Nanobody variants against a bacterial HotDog ACOT-type protein

The target is a bacterial HotDog ACOT-type domain-containing protein.

Target sequence: MNHEIDNNLQPEGELSLLLPAGSDATNMFGDVFGGWVSAKMVQASEIYAAKLSKGRVSTVSIGQMAFMSPVREGTVMSFYTKLIESGRSSLRVSVEAWGCCPDGSELRKVTETECVQVAIDGHGHIRDIAAFD

Starting nanobody, numbered sequentially rather than by an antibody scheme: EVQLVESGGGLVQPGGSLTLSCAASGFTDKTNISAWYRQAPGKKRELVAGIGDDDLAYYMDSVKGRFTISRDNAKNSVYLQMNSLRAEDTAVYYCATFFTKGKKLKAVWGQGTLVTVSS

Modelled complex:
Amino acid sequence: MNHEIDNNLQPEGELSLLLPAGSDATNMFGDVFGGWVSAKMVQASEIYAAKLSKGRVSTVSIGQMAFMSPVREGTVMSFYTKLIESGRSSLRVSVEAWGCCPDGSELRKVTETECVQVAIDGHGHIRDIAAFD
Amino acid sequence: EVQLVESGGGLVQPGGSLTLSCAASGFTDKTNISAWYRQAPGKKRELVAGIGDDDLAYYMDSVKGRFTISRDNAKNSVYLQMNSLRAEDTAVYYCATFFTKGKKLKAVWGQGTLVTVSS
């Protein structure tokens, strides 16, 4: 009840990916590339959609992203996924990227987007999604 | 409560080796990252290496090829093998674990262990 009363910002969805932003994620100034964050958001949506659809998926669209907070090298990034809607072979997944800075700062929302994943078989052809478990 | 205790720091000559250990209590079986950070005098704390629950390791460029992070889940311990140490590796090394509690990501830090690389 208290979290329903408080205007407390929290991640929505299920944690699907958690990793540190290391040297491969940063520019020459130690700032994390938006491109790196974007790639991990897509990866998180694929992990989540593959679990839900019990099989291979392929990313068919990536939505707009606005970056709300800068991310420094060494930030531990967490990616939360939530199913927005599904079709016969498609899943639209909301992805939120959150960061915890190395200095112990509170968790901050970095960005969010929606991705559409399509279920495919072992030959890359579109398949129907089995009933969700 | 998750608690972390580091050990293994000390004085070593350039080119030497040390193994840092981080023993944890109260760990959950949920997704987490364990990491080593370091802080040299007058500098900000920086990531050194991290390891996820899938045993995938991440390294900063400054230590890649010289340091190895590993995990022993049976002992709830994380290790940092440091080889080919240099003077610039001198710092207090901190173990940290990042895990979820509910939907929030939480961090727990150890007390730190001093590594001094000097002739």
């Amino acid at each position: 009840m208290n979290h329903e009363i408080d205007n407390n910002l929290q991640p929505e969805g299920e944690l699907s990916l958690l990793l540190p932003a290391g040297s491969d994620a940063t520019n020459m100034f130690g700032d994390v590339f938006g491109g790196w964050v974007s790639a991990k958001m897509v990866q998180a949506s694929e992990i989540y959609a593959a679990k839900l659809s019990k099989g291979r998926v392929s990313t068919v669209s990536i939505g707009q992203m606005a970056f709300m907070s800068p991310v420094r090298e060494g930030t531990v990034m967490s990616f939360y996924t939530k199913l927005i809607e599904s079709g016969r072979s498609s899943l639209r997944v909301s992805v939120e990227a959150w960061g915890c800075c190395p200095d112990g700062s509170e968790l901050r929302k970095v960005t969010e987007t929606e991705c559409v994943q399509v279920a495919i078989d072992g030959h890359g052809h579109i398949r129907d999604i089995a009933a969700f478990d | 409560e998750v608690q972390l205790v580091e050990s293994g720091g000390g004085l070593v000559q350039p080119g030497g080796s040390l193994t840092l250990s981080c023993a944890a209590s109260g760990f959950t079986d949920k997704t987490n990252i364990s990491a080593w950070y370091r802080q040299a005098p007058g500098k900000k704390r920086e990531l050194v290496a991290g390891i996820g629950d899938d045993d995938l390791a991440y390294y900063m460029d400054s230590v890649k090829g010289r340091f190895t992070i590993s995990r022993d889940n049976a002992k709830n311990s994380v290790y940092l093998q440091m080889n080919s140490l240099r003077a610039e590796d001198t710092a207090v090394y901190y173990c940290a674990t990042f895990f979820t509690k509910g939907k929030k990501l939480k961090a727990v830090w150890g007390q730190g262990t001093l590594v001094t690389v000097s002739s």

All structures and outcomes here are computed predictions, not measurements, and real binding may differ.

1. Is the nanobody's Tyr58→Trp mutant worse at binding than its parent, the starting design? No, it is predicted to be about equivalent. Tyr58, in CDR2, rests against target Leu19 and Pro20. Tryptophan keeps only Pro20, and elsewhere binder Leu105 loses touch with target Leu107. The larger ring seems to be tolerated without adding anything, so the parent stays.

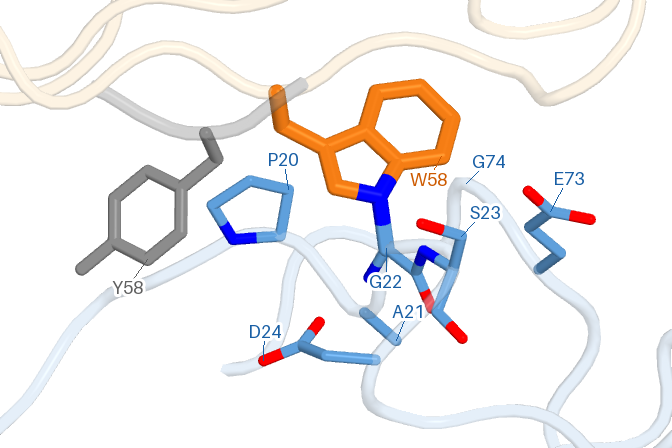
Tyr58→Trp, with the old side chain in gray, the new one in orange and target residues, including Pro20, Gly22 and Glu73, in blue. In every panel, a dashed line is a polar contact in that particular model; some don't hold up in repeat predictions, and the text doesn't count them.

2. Is binding better after Lys103→Tyr, or not? It is predicted to be worse. Lys103, in CDR3, only grazes target Gln10, Pro11, Gly13 and Tyr80, and the mutant cannot be placed reliably on the target. A flexible, charged side chain may suit this edge better than a rigid ring, though such light contacts explain little. Lysine is kept.

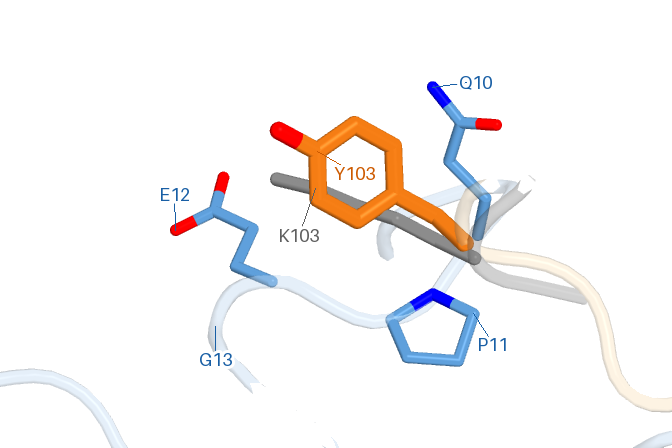
Lys103→Tyr beside target Gln10, Pro11, Glu12 and Gly13.

3. How does Tyr58→Phe rate as a change to binding? Harmful, the prediction suggests. Tyrosine lies against target Leu19 and Pro20, and removing just its hydroxyl leaves no dependable model of the complex. Since tryptophan is tolerated, the position may prefer a ring that carries a polar group, although no hydrogen bond to the target appears there. Tyr58 stays.

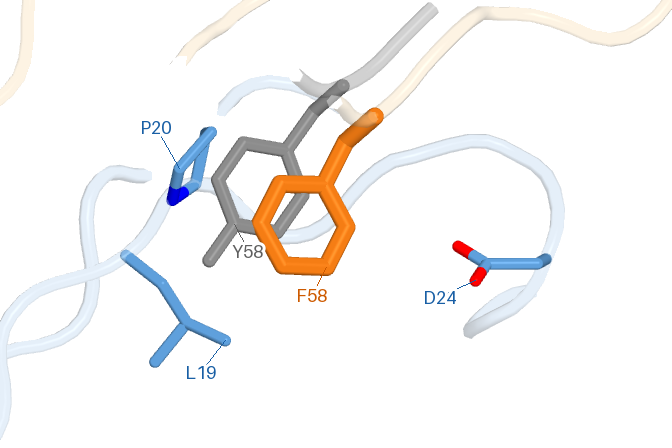
Tyr58→Phe with target Leu19, Pro20 and Asp24.

4. Compared with the parent, does the Asn32→Ser mutant have improved binding? Yes, predicted binding improves greatly. Both side chains, in CDR1, merely brush target Leu18, so the contacts do not explain the gain. One possibility is that the smaller serine helps the loop settle into a suitable shape. This mutant becomes the parent.

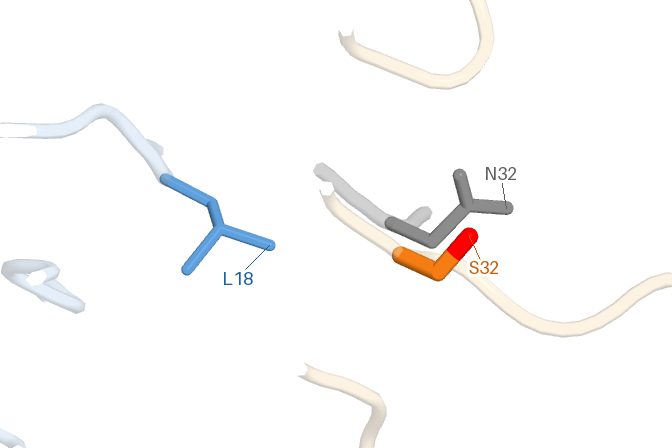
Asn32→Ser next to target Leu18.

5. Is Lys104→Glu deleterious to binding? No, it is expected to be roughly neutral. Lys104, in CDR3, skims target Gln10, Tyr80 and Leu107, while glutamate makes no lasting contact. Binder Trp109 also comes away from target Gly104. That a charge reversal matters so little suggests this side chain contributes little to the interface. The change is not kept.

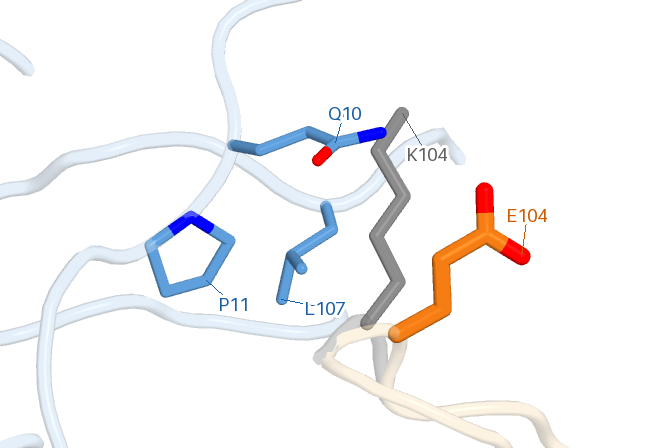
Lys104→Glu with target Gln10, Pro11 and Leu107.

6. Does the Leu105→Arg mutant bind less well than the parent? Yes, it is predicted to be far worse. Leu105, in CDR3, sits against target Leu18 and Leu107, and with arginine no credible bound arrangement emerges. The likely difficulty is that a charged group must give up water to lie among leucines, which offer it no polar partner. Leu105 remains.

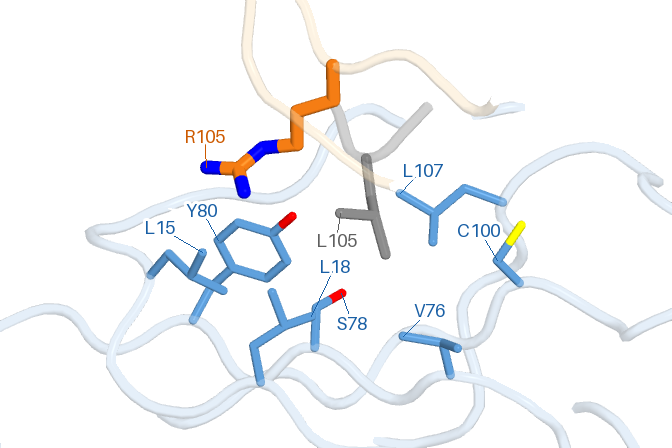
Leu105→Arg laid onto the parent's pose, among target Leu18, Val76, Cys100 and Leu107.

7. Is binding better after Tyr58→Leu and Leu105→Trp together, or not? It is computed to be much worse. In the parent, Tyr58 meets target Leu19 and Pro20, and Leu105 meets target Leu18 and Leu107. The mutant's placement is too uncertain to show new contacts. Losing the ring at 58 could be costly, as could crowding at 105, but the pair does not separate them. Neither is kept.

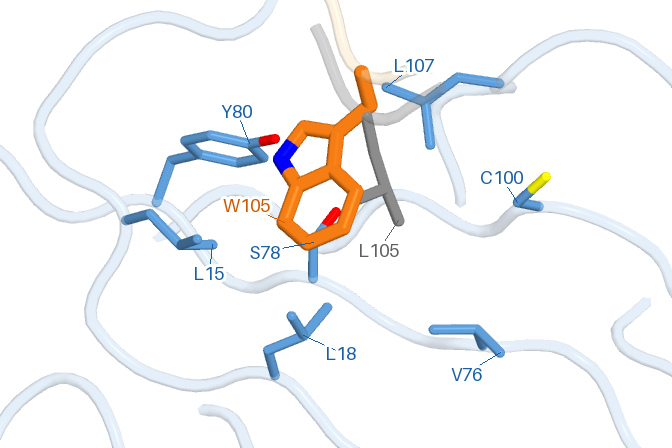
Leu105→Trp superimposed on the parent's pose, near target Leu18, Ser78, Tyr80 and Leu107.

8. How do Tyr58→Phe and Lys103→Arg rate as a combined change? Very harmful to binding, by prediction. The current parent has Tyr58 against target Leu19 and Pro20, and a hydrogen bond from the Lys103 backbone to target Tyr80. The mutant yields no trustworthy complex, even though arginine preserves the charge. Phe58 alone is unfavorable in mutant 3 and probably contributes here, while arginine's share is unknown. The parent stands.

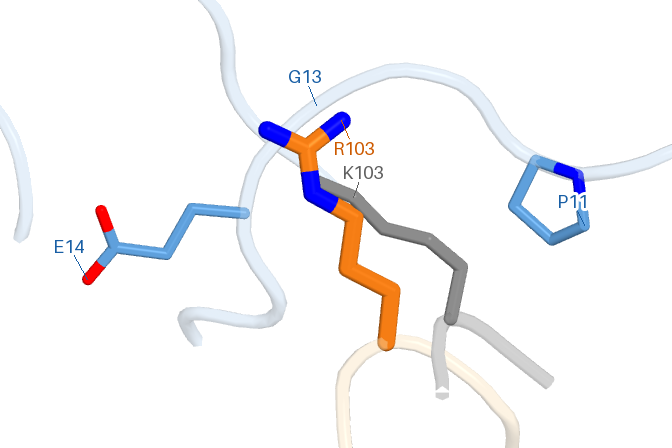
Lys103→Arg beside target Pro11, Gly13 and Glu14.

9. Does Leu105→Phe improve binding over the parent? Yes, modelled binding improves. Leucine touches target Leu18 and Leu107, whereas phenylalanine lies against target Cys100 and Leu107. Binder Ala107 gains a contact with target Ser105, while binder Lys103 loses its hydrogen bond to target Tyr80 and binder Trp109 leaves target Gly104. A flat hydrophobic ring may fill this nonpolar patch well enough to outweigh those losses. Phe105 joins Ser32 in the new parent.

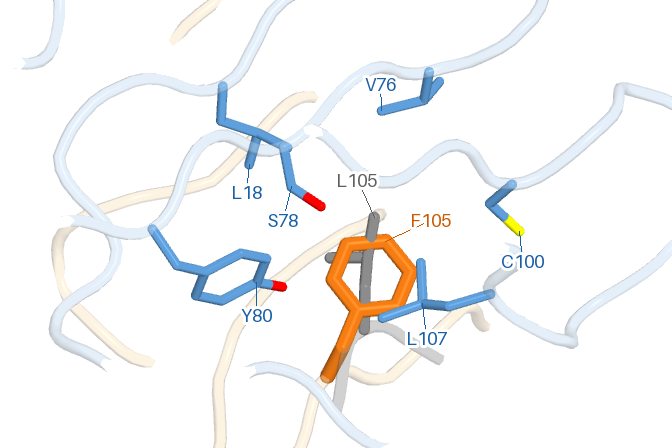
Leu105→Phe among target Leu18, Ser78, Cys100 and Leu107.

10. Is the combination of Ser32→Asn and Phe98→Trp deleterious to binding? Yes, it is predicted to be strongly so. Ser32 hardly reaches target Leu18, while Phe98, in CDR3, presses on target Val76 and Cys100. No reliable complex is found for the mutant. Restoring asparagine undoes the favorable change of mutant 4, so the drop cannot be pinned on tryptophan. Both changes are dropped.

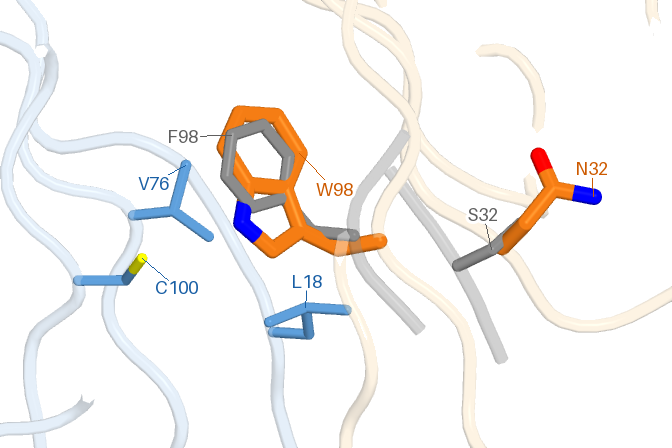
Phe98→Trp and Ser32→Asn laid onto the parent's pose, with target Leu18, Val76 and Cys100.

11. Is the Ile33→Tyr mutant a worse binder than the parent? Yes, far worse in the prediction. Here Ile33, in CDR1, contacts target Leu18 and Leu19; tyrosine keeps Leu18 and trades Leu19 for Pro20 and Val76. Binder Tyr58 swaps target Leu19 for Gly22, binder Met60 loses target Gly22 and Glu73, and binder Phe105 gains target Leu18 and Ser78. The bulky ring appears to disturb its neighbors, a reminder that new contacts need not mean a better fit. Ile33 stays.

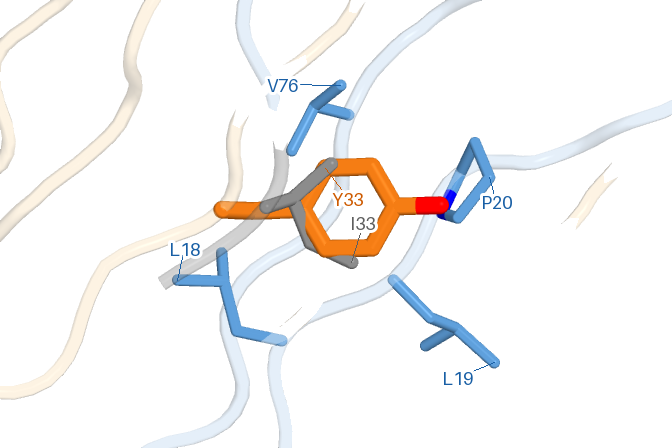
Ile33→Tyr with target Leu18, Leu19, Pro20 and Val76.

12. After Thr31→Tyr and Phe98→Trp, is binding better or not? It is expected to be much worse. Thr31, in CDR1, lies on target Leu15 and Leu18, and Phe98 on target Val76 and Cys100, but the mutant cannot be positioned with confidence. Either larger ring might crowd the interface. Trp98 also appears in mutant 10, which makes it suspect without isolating its effect. The parent is unchanged.

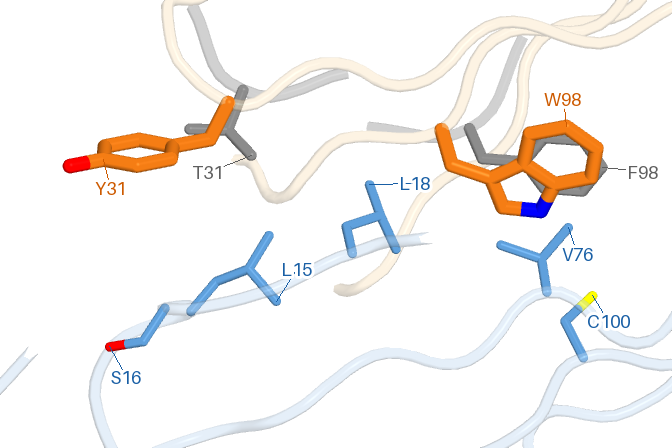
Phe98→Trp and Thr31→Tyr near target Leu15, Leu18, Val76 and Cys100.

13. How do Thr31→Ile and Thr100→Leu rate together? Beneficial to binding, the model suggests. Ile31 keeps threonine's contacts with target Leu15 and Leu18. In CDR3, Thr100 scarcely meets target Leu15, whereas Leu100 settles against both Leu15 and Tyr80. Binder Phe105 gains target Ser78, and binder Ala107 loses target Ser105. Replacing hydroxyl-bearing side chains with hydrocarbon ones plausibly suits this greasy surface, though neither change can be credited alone. Both pass into the new parent.

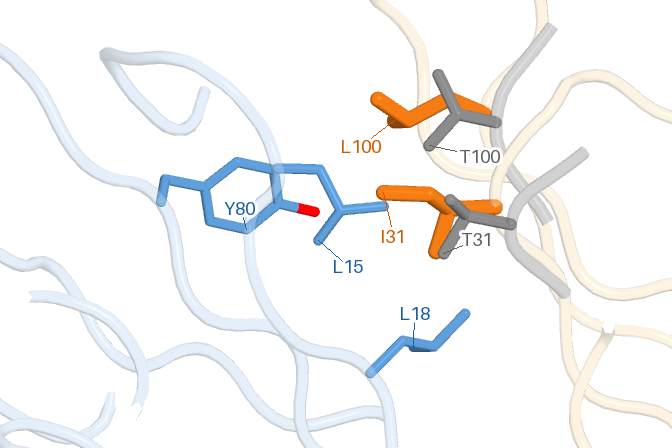
Thr31→Ile and Thr100→Leu with target Leu15, Leu18 and Tyr80.

14. Set against the parent, does the Phe105→Met mutant show improved binding? No, predicted binding declines sharply. In this parent, Phe105 spans target Leu18, Ser78, Cys100 and Leu107. Methionine holds only the leucines, and the nanobody shifts on the target. Its contacts resemble those of the earlier Leu105, suggesting that the ring's shape and reach matter as well as its hydrophobicity. Phe105 is retained.

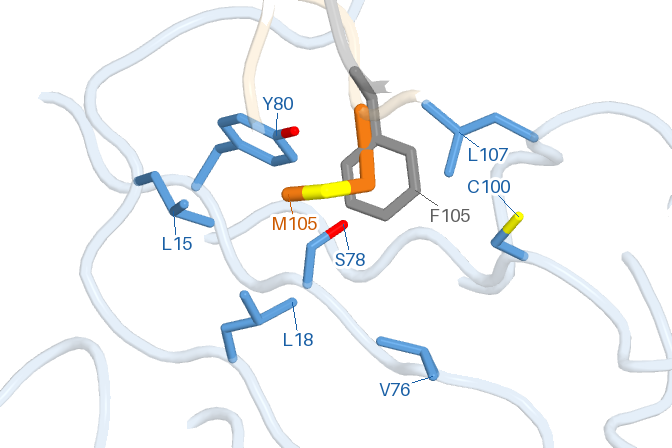
Phe105→Met among target Leu18, Ser78, Cys100 and Leu107.

15. Is Phe98→Met deleterious to binding? Yes, the computed loss is large. Methionine keeps target Val76 but exchanges Cys100 for Pro102, and the nanobody moves. Binder Asp53 now touches target Leu17 and hydrogen-bonds to the backbone of target Leu18. However, the hydrogen bonds from binder Tyr37 to target Gly74 and from binder Asp61 to target Ser23 disappear. The rigid ring probably helps set the whole binder's orientation, and Phe98 stays.

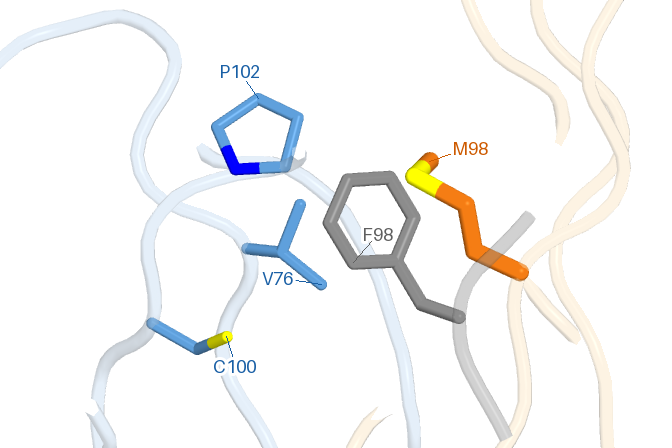
Phe98→Met beside target Val76, Cys100 and Pro102.

16. Is the Leu100→Val mutant worse at binding than the parent? No, the two are predicted to be about equal. Valine reaches target Leu15 and Tyr80 just as leucine does, so a shorter branched hydrophobic side chain seems sufficient. With no clear gain, the parent keeps Leu100.

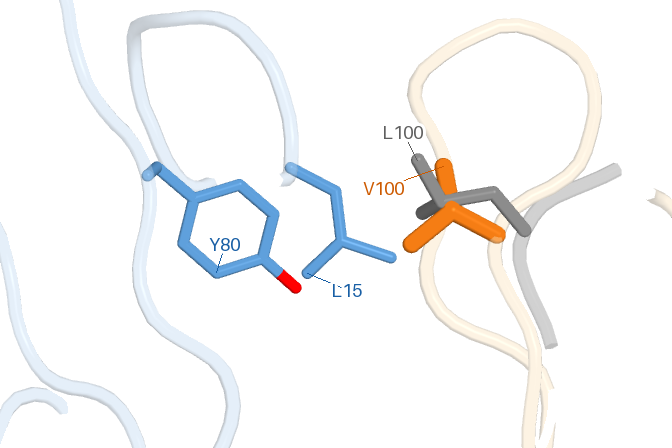
Leu100→Val with target Leu15 and Tyr80.

17. Is binding better with Ser32→Lys and Phe98→Met, or not? It is predicted to be far worse. The parent's Ser32 lightly touches target Leu18 and its Phe98 rests on target Val76 and Cys100, while the mutant has no convincing placement. Met98 alone is very unfavorable in mutant 15 and could account for the result, leaving lysine's effect unresolved. Neither change is adopted.

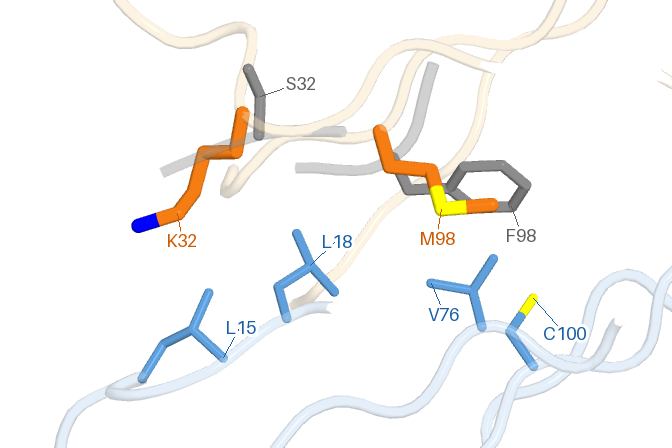
Phe98→Met and Ser32→Lys overlaid on the parent's pose, with target Leu15, Leu18, Val76 and Cys100.

The best design overall is mutant 13, which carries Thr31→Ile, Asn32→Ser, Thr100→Leu and Leu105→Phe. It ranks far above the start in predicted binding, and its interface is modelled with confidence.

Final sequence: EVQLVESGGGLVQPGGSLTLSCAASGFTDKISISAWYRQAPGKKRELVAGIGDDDLAYYMDSVKGRFTISRDNAKNSVYLQMNSLRAEDTAVYYCATFFLKGKKFKAVWGQGTLVTVSS

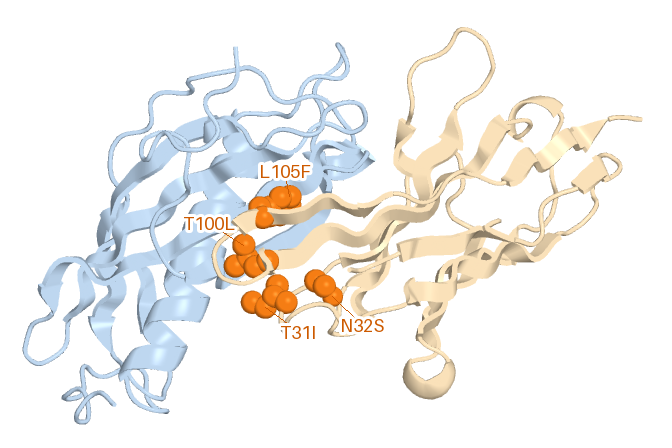
The final complex, with the target in pale blue, the binder in pale orange and the side chains that differ from the start as orange spheres.

Against this target, the predictions favor well-fitted hydrophobic side chains over the strands bearing target Leu15, Leu18, Val76, Tyr80 and Cys100. On the binder, that means phenylalanine at 98 and 105, isoleucine at 33, and isoleucine at 31 together with leucine or valine at 100. Serine is strongly preferred to asparagine at 32, despite its faint contact, and tyrosine or tryptophan serves at 58, against target Pro20.

The favored design also uses framework residues, none of them varied here. Binder Tyr37 hydrogen-bonds to the backbone of target Gly74, and the backbone of binder Asp61 to target Ser23. Binder Leu47 covers target Pro20 and Gly74, binder Met60 meets target Gly22, Ser23 and Glu73, and binder Trp109 rests on target Pro102.

The predictions disfavor arginine at binder position 105, methionine at 98 or 105, tyrosine at 33 or 103, and phenylalanine at 58. Tryptophan at 98 or 105 and tyrosine at 31 deserve caution, although they appear only in paired changes. Overall, the predictions reward matching the shape of this nonpolar surface more than simply adding bulk.